# A nanobody against acylphosphatase, mutant by mutant

Let's begin on the surface of acylphosphatase, from Pseudomonadota, where our nanobody sat. It covered a loop carrying a phenylalanine, the helix that followed, a neighbouring proline and leucine, and a stretch near the C terminus.

Here is the target: MSRVTLHLVIHGRVQGVFFRESMRQQAVQLNIHGWTQNRDDGTVEAVIQGSAESVSKLLEWAQHGPPLAKVTRIDQDAASGDWLTFEIRPSSA

And the starting nanobody: QLQLVESGGGLVQAGGSMRLSCAASRNPSNVEYGWHRQAPGKQRELVAKIGDDEIYYADSVKGRFTISRDNTKNTVYLQMNSLKVEDTAVYYCAADIVEESTDYWGQGTQVTVSS

Modelled complex:
């Protein structure tokens, strides 16, 4: 019934390790919508929206990330919005 | 902008070997290169990736495939030995660069392993 939407900031060795592509693959499998992007401070930012079960599974995966990633902390907050896909956001042009 | 161009794919018999090459248009710092593959009807999967000091192989290819890079030629290689029919897929070269907003992908090269 209700959707869960979380905003995440993922810290560690998380850029340049295919974190965003790996997250997109997880999100597609879990029918999670939202986005992910690299931030200038070296973190990976994301919004993940889906069922409570799916969001929980994605967050659990994100604790470890793809191979060779090292996640040290995830900051999470509730978020709002409505997304129809999961995409890797481009930087501002 | 980074362009990645794969080459070396084709048809090979099971048990055979093949080397894929991925030419990069520049040599960025803080980059990880990877080979991914997509078999018909399956989600694209990571095969191997190479960073500054570390290499990763998927369990399904460990011991048979070797990833390497030649920074003087801006080229990443995937040496594939003891090929199996289940290795049949389109193979993509990819790059993920620290602080860049997008990752980069080649167009893919078909590898077909016949029994």
């Amino acid at each position: 019934m209700s959707r869960v939407t979380l905003h995440l900031v993922i810290h560690g060795r998380v850029q340049g390790v295919f974190f965003r592509e790996s997250m997109r693959q997880q999100a597609v499998q879990l029918n999670i919508h939202g986005w992910t992007q690299n931030r200038d401070d070296g973190t990976v930012e994301a919004v993940i929206q889906g069922s409570a079960e799916s969001v929980s599974k994605l967050l659990e995966w994100a604790q470890h990330g793809p191979p060779l990633a090292k996640v040290t902390r995830i900051d999470q907050d509730a978020a709002s919005g409505d997304w129809l896909t999961f995409e890797i956001r481009p930087s501002s042009a | 902008q980074l362009q990645l161009v794969e080459s070396g794919g084709g048809l090979v018999q099971a048990g055979g070997s093949m080397r894929l090459s991925c030419a990069a248009s520049r040599n960025p710092s803080n980059v990880e290169y990877g080979w991914h593959r997509q078999a018909p009807g399956k989600q694209r999967e990571l095969v191997a990736k190479i960073g500054d000091d570390e290499i990763y192989y998927a369990d399904s290819v460990k011991g048979r495939f070797t990833i390497s890079r030649d920074n003087t030629k801006n080229t990443v290689y995937l040496q594939m030995n003891s090929l199996k029919v289940e290795d049949t897929a389109v193979y993509y070269c990819a790059a993920d660069i620290v602080e860049e907003s997008t990752d980069y992908w080649g167009q893919g090269t078909q590898v077909t392993v016949s029994s």

Every structure and binding outcome here was predicted by computer, and none was measured. Numbering runs sequentially along each chain, without an antibody scheme. Edits were always to the nanobody, and each mutant was built from and compared with the best so far, which I'll call the working design.

## Lys49Trp, Ile55Phe and Ser101Trp

In CDR2, Lys49 hydrogen-bonded to the target's backbone at Val17 and Pro67, and Ile55 grazed its Leu68. In CDR3, Ser101 met target Arg20, Pro90 and Ser91. With all three made aromatic, predicted binding was weaker than in the working design.

No reliable pose emerged, so the contacts couldn't tell us why.

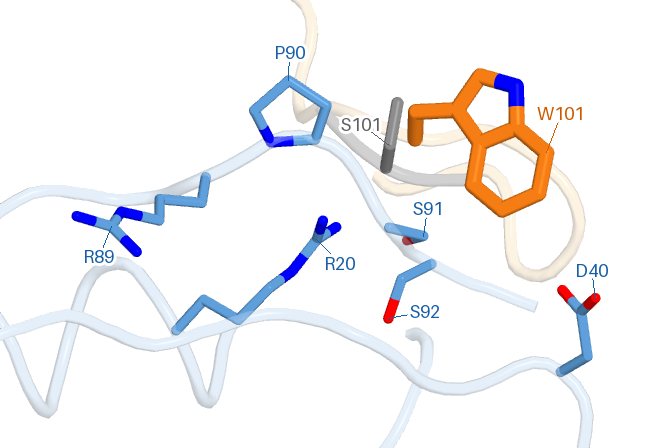
Ser101Trp near target Arg20, Pro90 and Ser91, with the old side chain gray, the new one orange and target residues blue. Each close-up shows one of several predicted models, with close polar atoms joined by dashes; some don't hold up in repeat predictions, and the text doesn't count them.

## Glu32Arg and Asp103Lys

Glu32, in CDR1, rested on target Gly16 and Val17, while Asp103, in CDR3, lay near the like charge of target Glu21. Reversing both charges gave a large loss in predicted affinity.

The mutant couldn't be placed with confidence. Perhaps the target's Arg13 and Arg20 repelled the new positive charges.

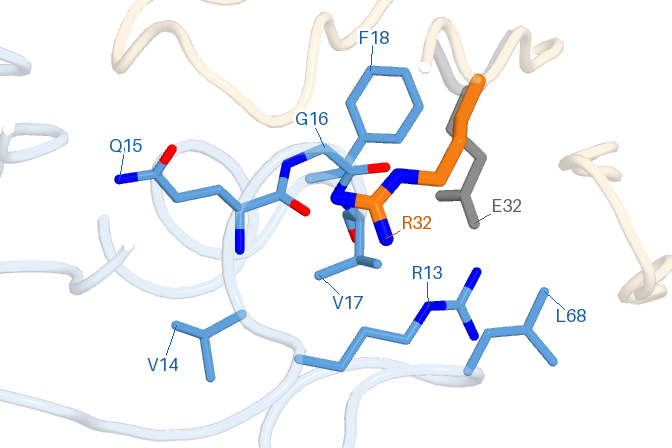
Glu32Arg, laid onto the earlier pose, near target Arg13, Gly16 and Val17.

## Thr102Tyr

Thr102, in CDR3, only brushed target Arg20. The computed verdict on tyrosine was an improved binder, and this became the working design.

The ring lay against target Ile88, Arg89 and Pro90, probably covering surface that threonine couldn't reach. Next door, the nanobody's Asp103 gained packing on target Phe18 and a salt bridge to Arg20, though its Ser101 stopped packing against target Ser91.

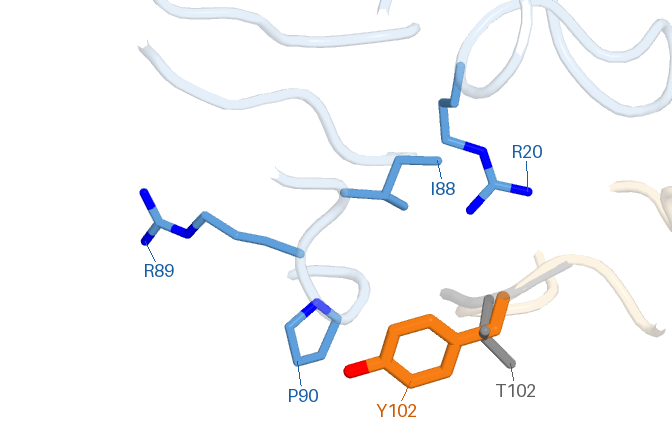
Thr102Tyr with target Arg20, Ile88, Arg89 and Pro90.

## Glu54Thr, Ile55Leu and Ser101Thr

Glu54, in CDR2, formed a salt bridge with target Arg13 and leaned on Leu68, which the nanobody's Ile55 skimmed. Ser101 still met target Arg20, Pro90 and Ser91. This mutant was expected to bind far less avidly than the working design.

Its pose was uncertain. Threonine cannot keep that salt bridge, which is one plausible cost among the three edits.

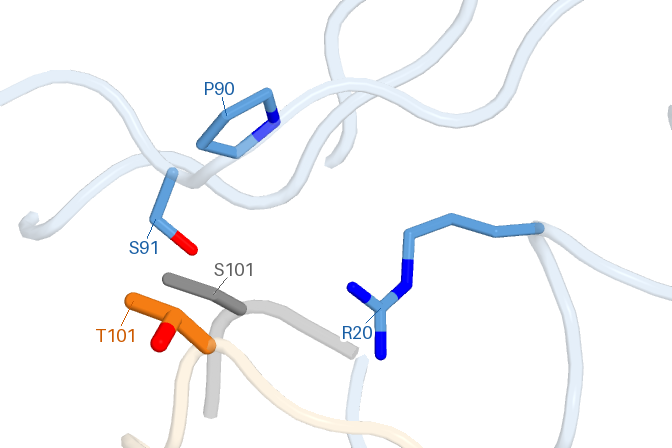
Ser101Thr, laid onto the earlier pose, beside target Arg20, Pro90 and Ser91.

## Glu32Ala and Gly51Arg

In the working design, Glu32 paired with target Arg13 and lay along Gly16, Val17 and Phe18. Gly51, in CDR2, had no steady partner. According to the model, these edits likely enhanced binding, and both were carried forward.

Ala32 kept only the contact with target Phe18. Arg51 packed against target Arg13 and Gly16 and hydrogen-bonded to the backbone of Gln15 and Gly16. Those bonds may have outweighed the cost of bringing two arginines together, though neither edit was tried alone.

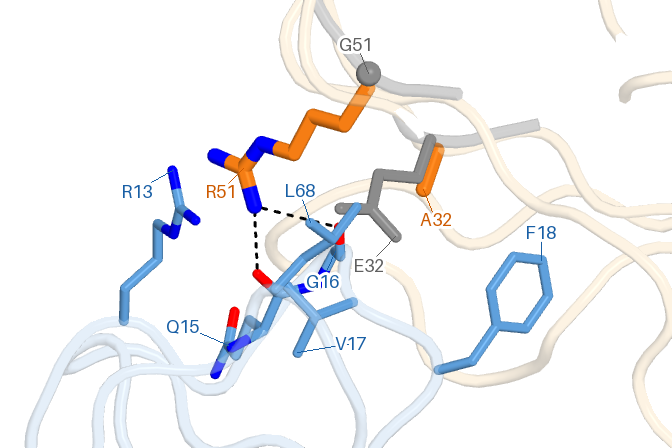
Glu32Ala and Gly51Arg with target Arg13, Gln15, Gly16 and Phe18.

## Asp96Glu

Now consider adding a single methylene. Asp96, in CDR3, hydrogen-bonded to the target's backbone at Gly16, Val17 and Phe18, and made a salt bridge with its Arg20. The edit was predicted to strongly disfavor complex formation.

No dependable pose came back. Since the charge was unchanged, I'd suspect geometry: backbone amides can cradle a carboxylate closely, and a longer side chain may overshoot them.

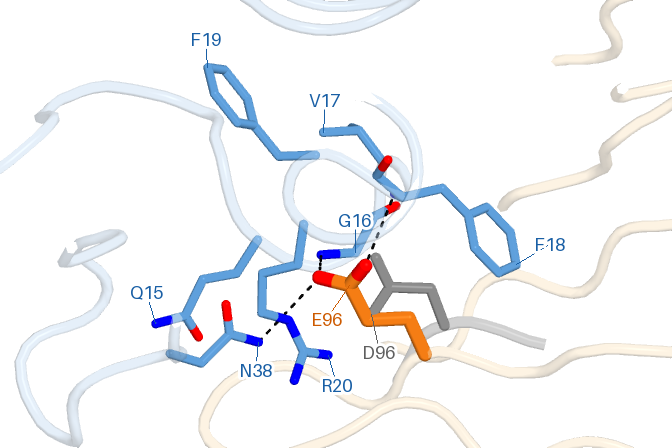
Asp96Glu with target Gly16, Val17, Phe18 and Arg20.

## Gly34Glu and Glu54Met

Gly34, in CDR1, hardly reached target Phe18, while Glu54 engaged target Arg13 and Leu68. In this mutant, the modelled association was far weaker than in the working design.

With no trustworthy pose, we can only infer a cause: a charge beside the phenyl ring, the missing salt bridge to Arg13, or both.

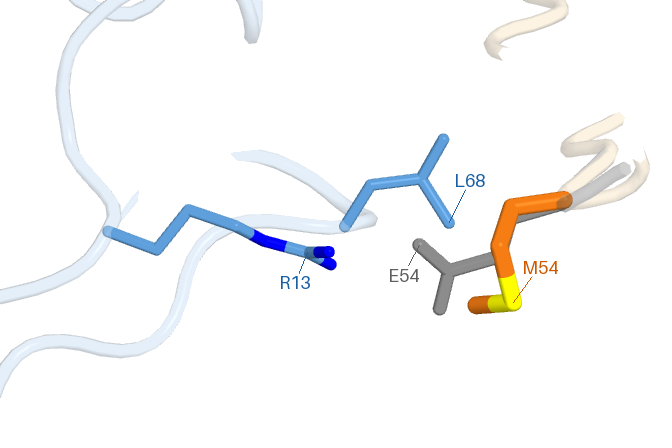
Glu54Met, laid onto the earlier pose, near target Arg13 and Leu68.

## Gly34Ser, Glu99Gly and Tyr102Phe

Gly34 still sat at the edge of target Phe18. In CDR3, Glu99 bonded through its backbone to target Gln15, and Tyr102 covered target Ile88, Arg89 and Pro90. Together, the edits brought a large gain in predicted affinity, and all three entered the working design.

Ser34 now packed against target Phe18, while Gly99 and Phe102 kept their predecessors' contacts. Elsewhere, the nanobody's Gln43 reached target Gln29 and its Leu46 reached target Pro67, while its Lys49 shifted its packing from Pro67 to Phe18. Serine may have filled a small gap, but we can't divide the credit.

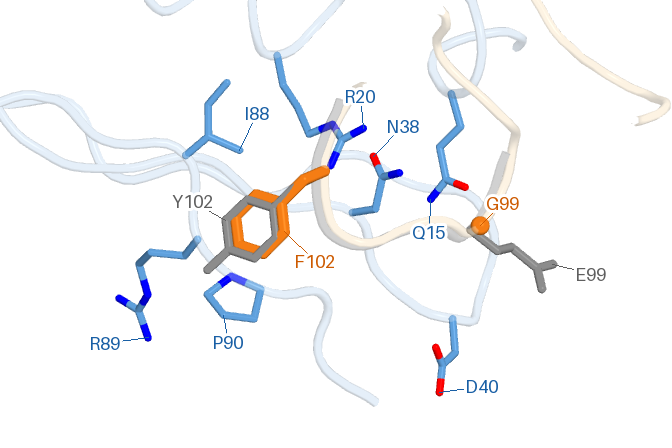
Tyr102Phe and Glu99Gly with target Gln15, Ile88, Arg89 and Pro90.

## Lys49Val

Lys49 lay against target Phe18 and Leu68 and hydrogen-bonded to the backbone of Val17 and Pro67. The model's verdict was an improved binder, so valine stayed.

Val49 kept the packing and gave up the hydrogen bonds. Burying a flexible, charged lysine among greasy side chains is costly, and those bonds probably hadn't repaid the cost.

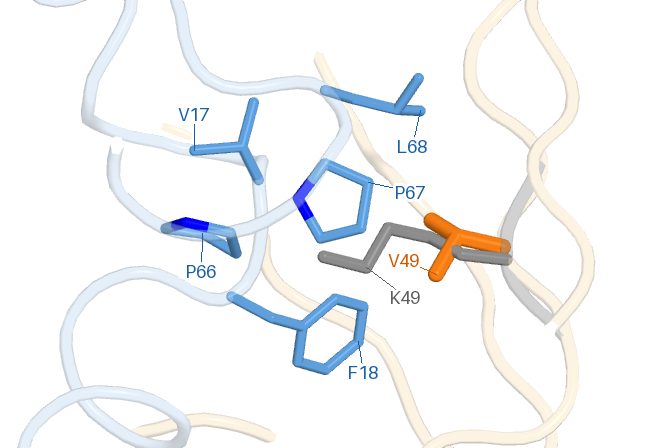
Lys49Val with target Val17, Phe18, Pro67 and Leu68.

## Glu54Ser and Phe102Met

Glu54 paired with target Arg13 and touched Leu68, and Phe102 rested on target Ile88, Arg89 and Pro90. This mutant was predicted to bind less avidly than the working design.

Ser54 still touched Leu68 but lost the salt bridge, and Met102 left its patch, merely grazing target Arg20. Either loss could have mattered.

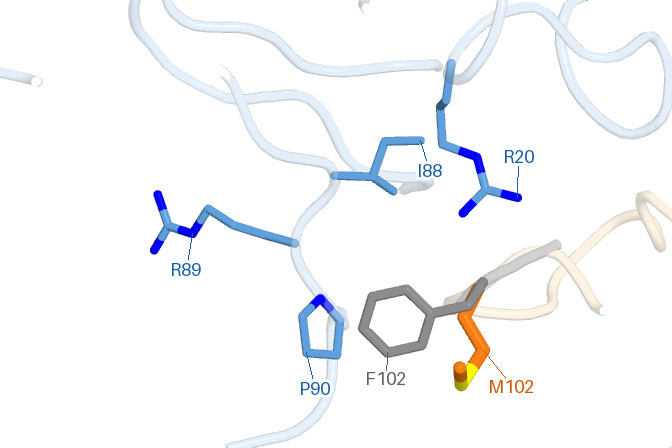
Phe102Met with target Arg20, Ile88, Arg89 and Pro90.

## Ala32Phe and Asp96Met

Ala32 touched target Phe18, and Asp96 held the target's loop backbone and Arg20. From what the model said, these edits likely diminished binding a great deal.

The pose was unresolved. Methionine cannot reproduce a carboxylate's bonds, and the new ring may also have crowded the loop.

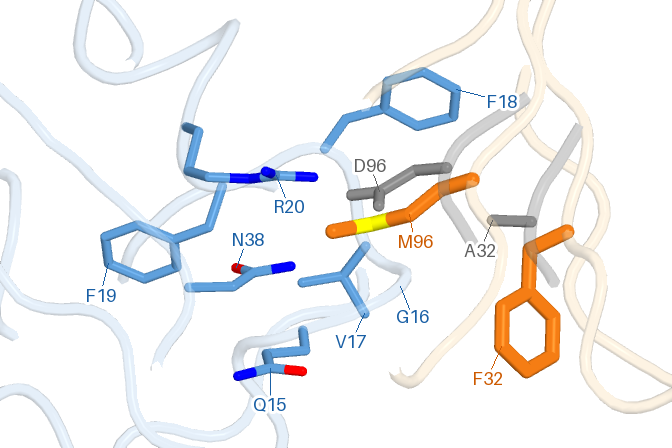
Asp96Met and Ala32Phe, laid onto the earlier pose, near target Gly16, Val17, Phe18 and Arg20.

## Tyr33Asn, Arg51Trp and Ser101Glu

Tyr33, in CDR1, skimmed target Phe18. Arg51 bonded to the target's backbone at Gln15 and Gly16, and Ser101 bonded to target Arg20 and Ser91. In the prediction, this combination strongly disfavored complex formation.

Asn33 remained peripheral. Trp51 kept the bond to Gly16 but lost Gln15, and Glu101 let go of Ser91, so the loss of hydrogen bonds was a likely contributor.

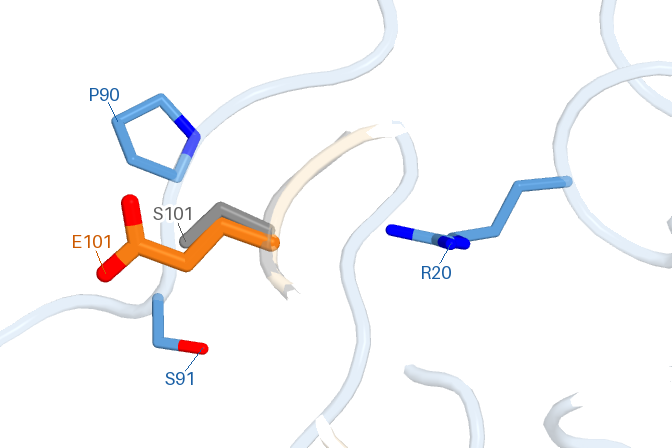
Ser101Glu with target Arg20, Pro90 and Ser91.

## Ser34Asp, Val49Ile and Tyr56Leu

Ser34 touched target Phe18, Val49 touched target Phe18 and Leu68, and Tyr56, in CDR2, lay on target Pro67. Here the computed binding was far weaker than in the working design.

Yet all those contacts survived, and Leu56 even added target Leu68, so the contacts didn't explain the result. One possibility is the cost of burying aspartate against a phenyl ring.

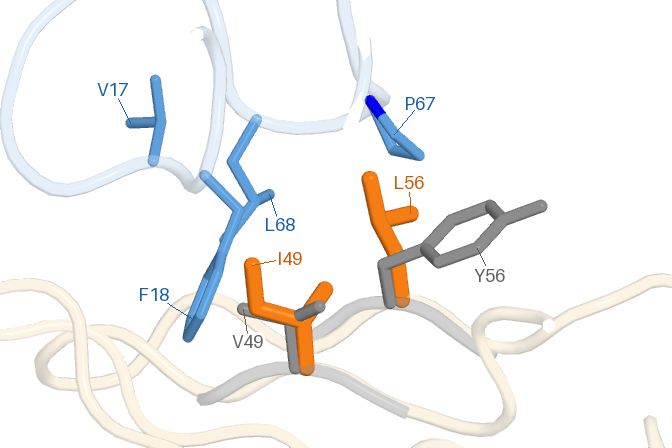
Val49Ile and Tyr56Leu with target Phe18, Pro67 and Leu68.

## Arg51Asn, Tyr56Phe and Asp103Arg

Arg51 held the target's loop backbone, and Tyr56 covered target Pro67. Asp103 touched target Phe18 and paired with Arg20, close to Glu21. Against the target, this mutant showed a large loss in predicted affinity.

It had no convincing pose. Asparagine may have been too short for the loop, and Arg103 would have faced a like charge in target Arg20.

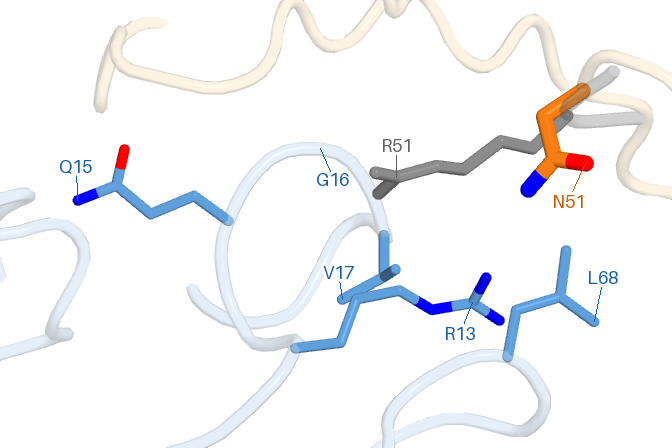
Arg51Asn, laid onto the earlier pose, near target Arg13, Gln15 and Gly16.

## Ala94Trp and Phe102Gln

Ala94, in CDR3, sat against target Phe18, and Phe102 covered the target's C-terminal patch. The computed verdict was a severely impaired binder.

Trp94 touched target Phe18 and Glu21, but Gln102 came off the patch, and the nanobody's Gln43 lost its hold on target Gln25. Extra bulk may have nudged the framework away, compounding the loss of the ring at position 102.

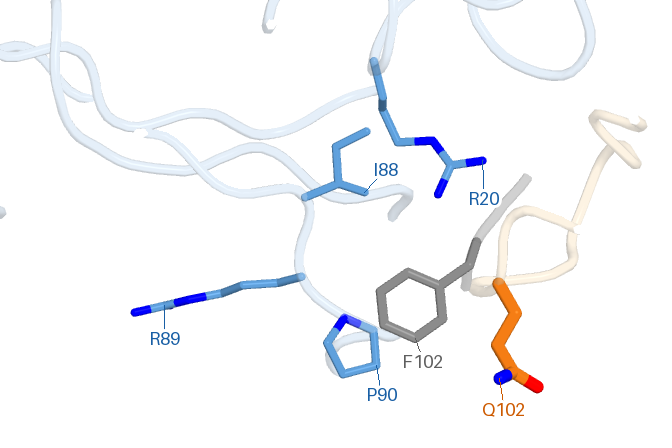
Phe102Gln with target Arg20, Ile88, Arg89 and Pro90.

## Tyr33Val, Ala94Leu and Asp96Trp

All three old residues met target Phe18: Tyr33 faintly, Ala94 by packing, and Asp96 as part of its grip on the loop. We would expect this mutant, on the model's evidence, to bind far less avidly than the working design.

Val33 and Leu94 kept similar contacts. Trp96 lay on target Gln15, Gly16 and Phe18 without the backbone bonds or the salt bridge, and packing was probably a poor substitute. The nanobody's Gln43 again lost target Gln25.

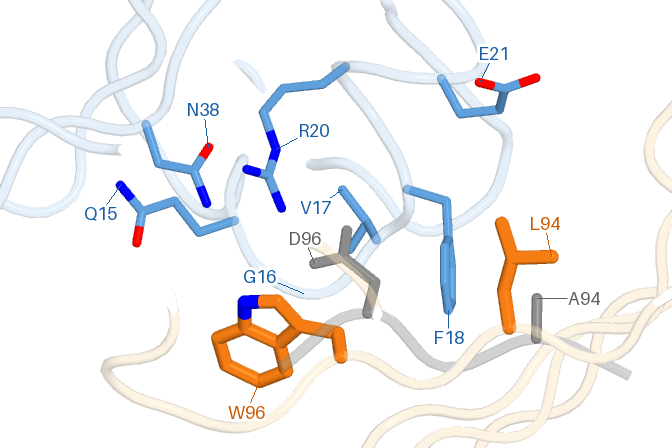
Asp96Trp and Ala94Leu with target Gln15, Gly16, Phe18 and Arg20.

## Arg51Tyr

Arg51 packed against target Val17 and the like-charged Arg13, while bonding to the backbone of Gln15 and Gly16. According to the model, tyrosine likely diminished binding.

Tyr51 kept only the packing on Arg13, and the nanobody's Asp96 lost its bond to target Gly16. This single edit suggested that arginine's hydrogen bonds were worth more than relief from the repulsion.

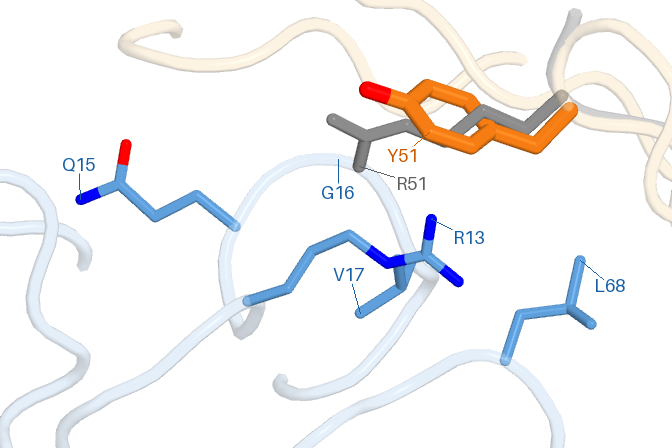
Arg51Tyr with target Arg13, Gln15, Gly16 and Val17.

## Glu32Ala, Gly34Ser, Lys49Val, Gly51Arg, Glu99Gly and Thr102Phe

The best of the series was the working design reached with Lys49Val. It carried these six edits, had a confidently modelled interface, and was predicted to bind far better than the start.

Here is its sequence: QLQLVESGGGLVQAGGSMRLSCAASRNPSNVAYSWHRQAPGKQRELVAVIRDDEIYYADSVKGRFTISRDNTKNTVYLQMNSLKVEDTAVYYCAADIVGESFDYWGQGTQVTVSS

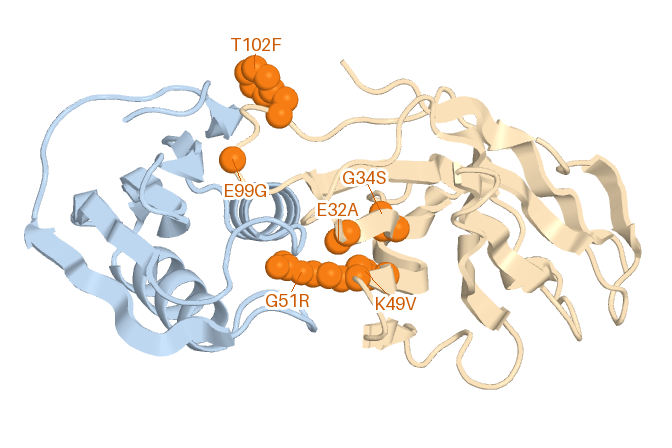
The whole final complex, with the target pale blue, the nanobody pale orange and side chains that differ from the start as orange spheres.

So what did this target want from a binder? At its loop from Gln15 to Phe18, the predictions favored side chains that bond to backbone: aspartate at nanobody position 96 and arginine at 51. Around target Phe18 and Leu68, they favored compact, uncharged residues, with valine at 49 and, on the evidence of combined edits only, alanine at 32 and 94 and serine at 34.

They also favored an aromatic ring at nanobody position 102, over target Ile88, Arg89 and Pro90. The best design kept Glu54 and Asp103 opposite target Arg13 and Arg20, and Ser101 beside target Ser91, though none of these was tested alone.

The predictions argued most directly against lengthening the nanobody's Asp96 or trading its Arg51 for tyrosine. More tentatively, they argued against removing those salt bridges, losing the ring at 102, putting an acid at 34, or adding bulk at 32 and 94.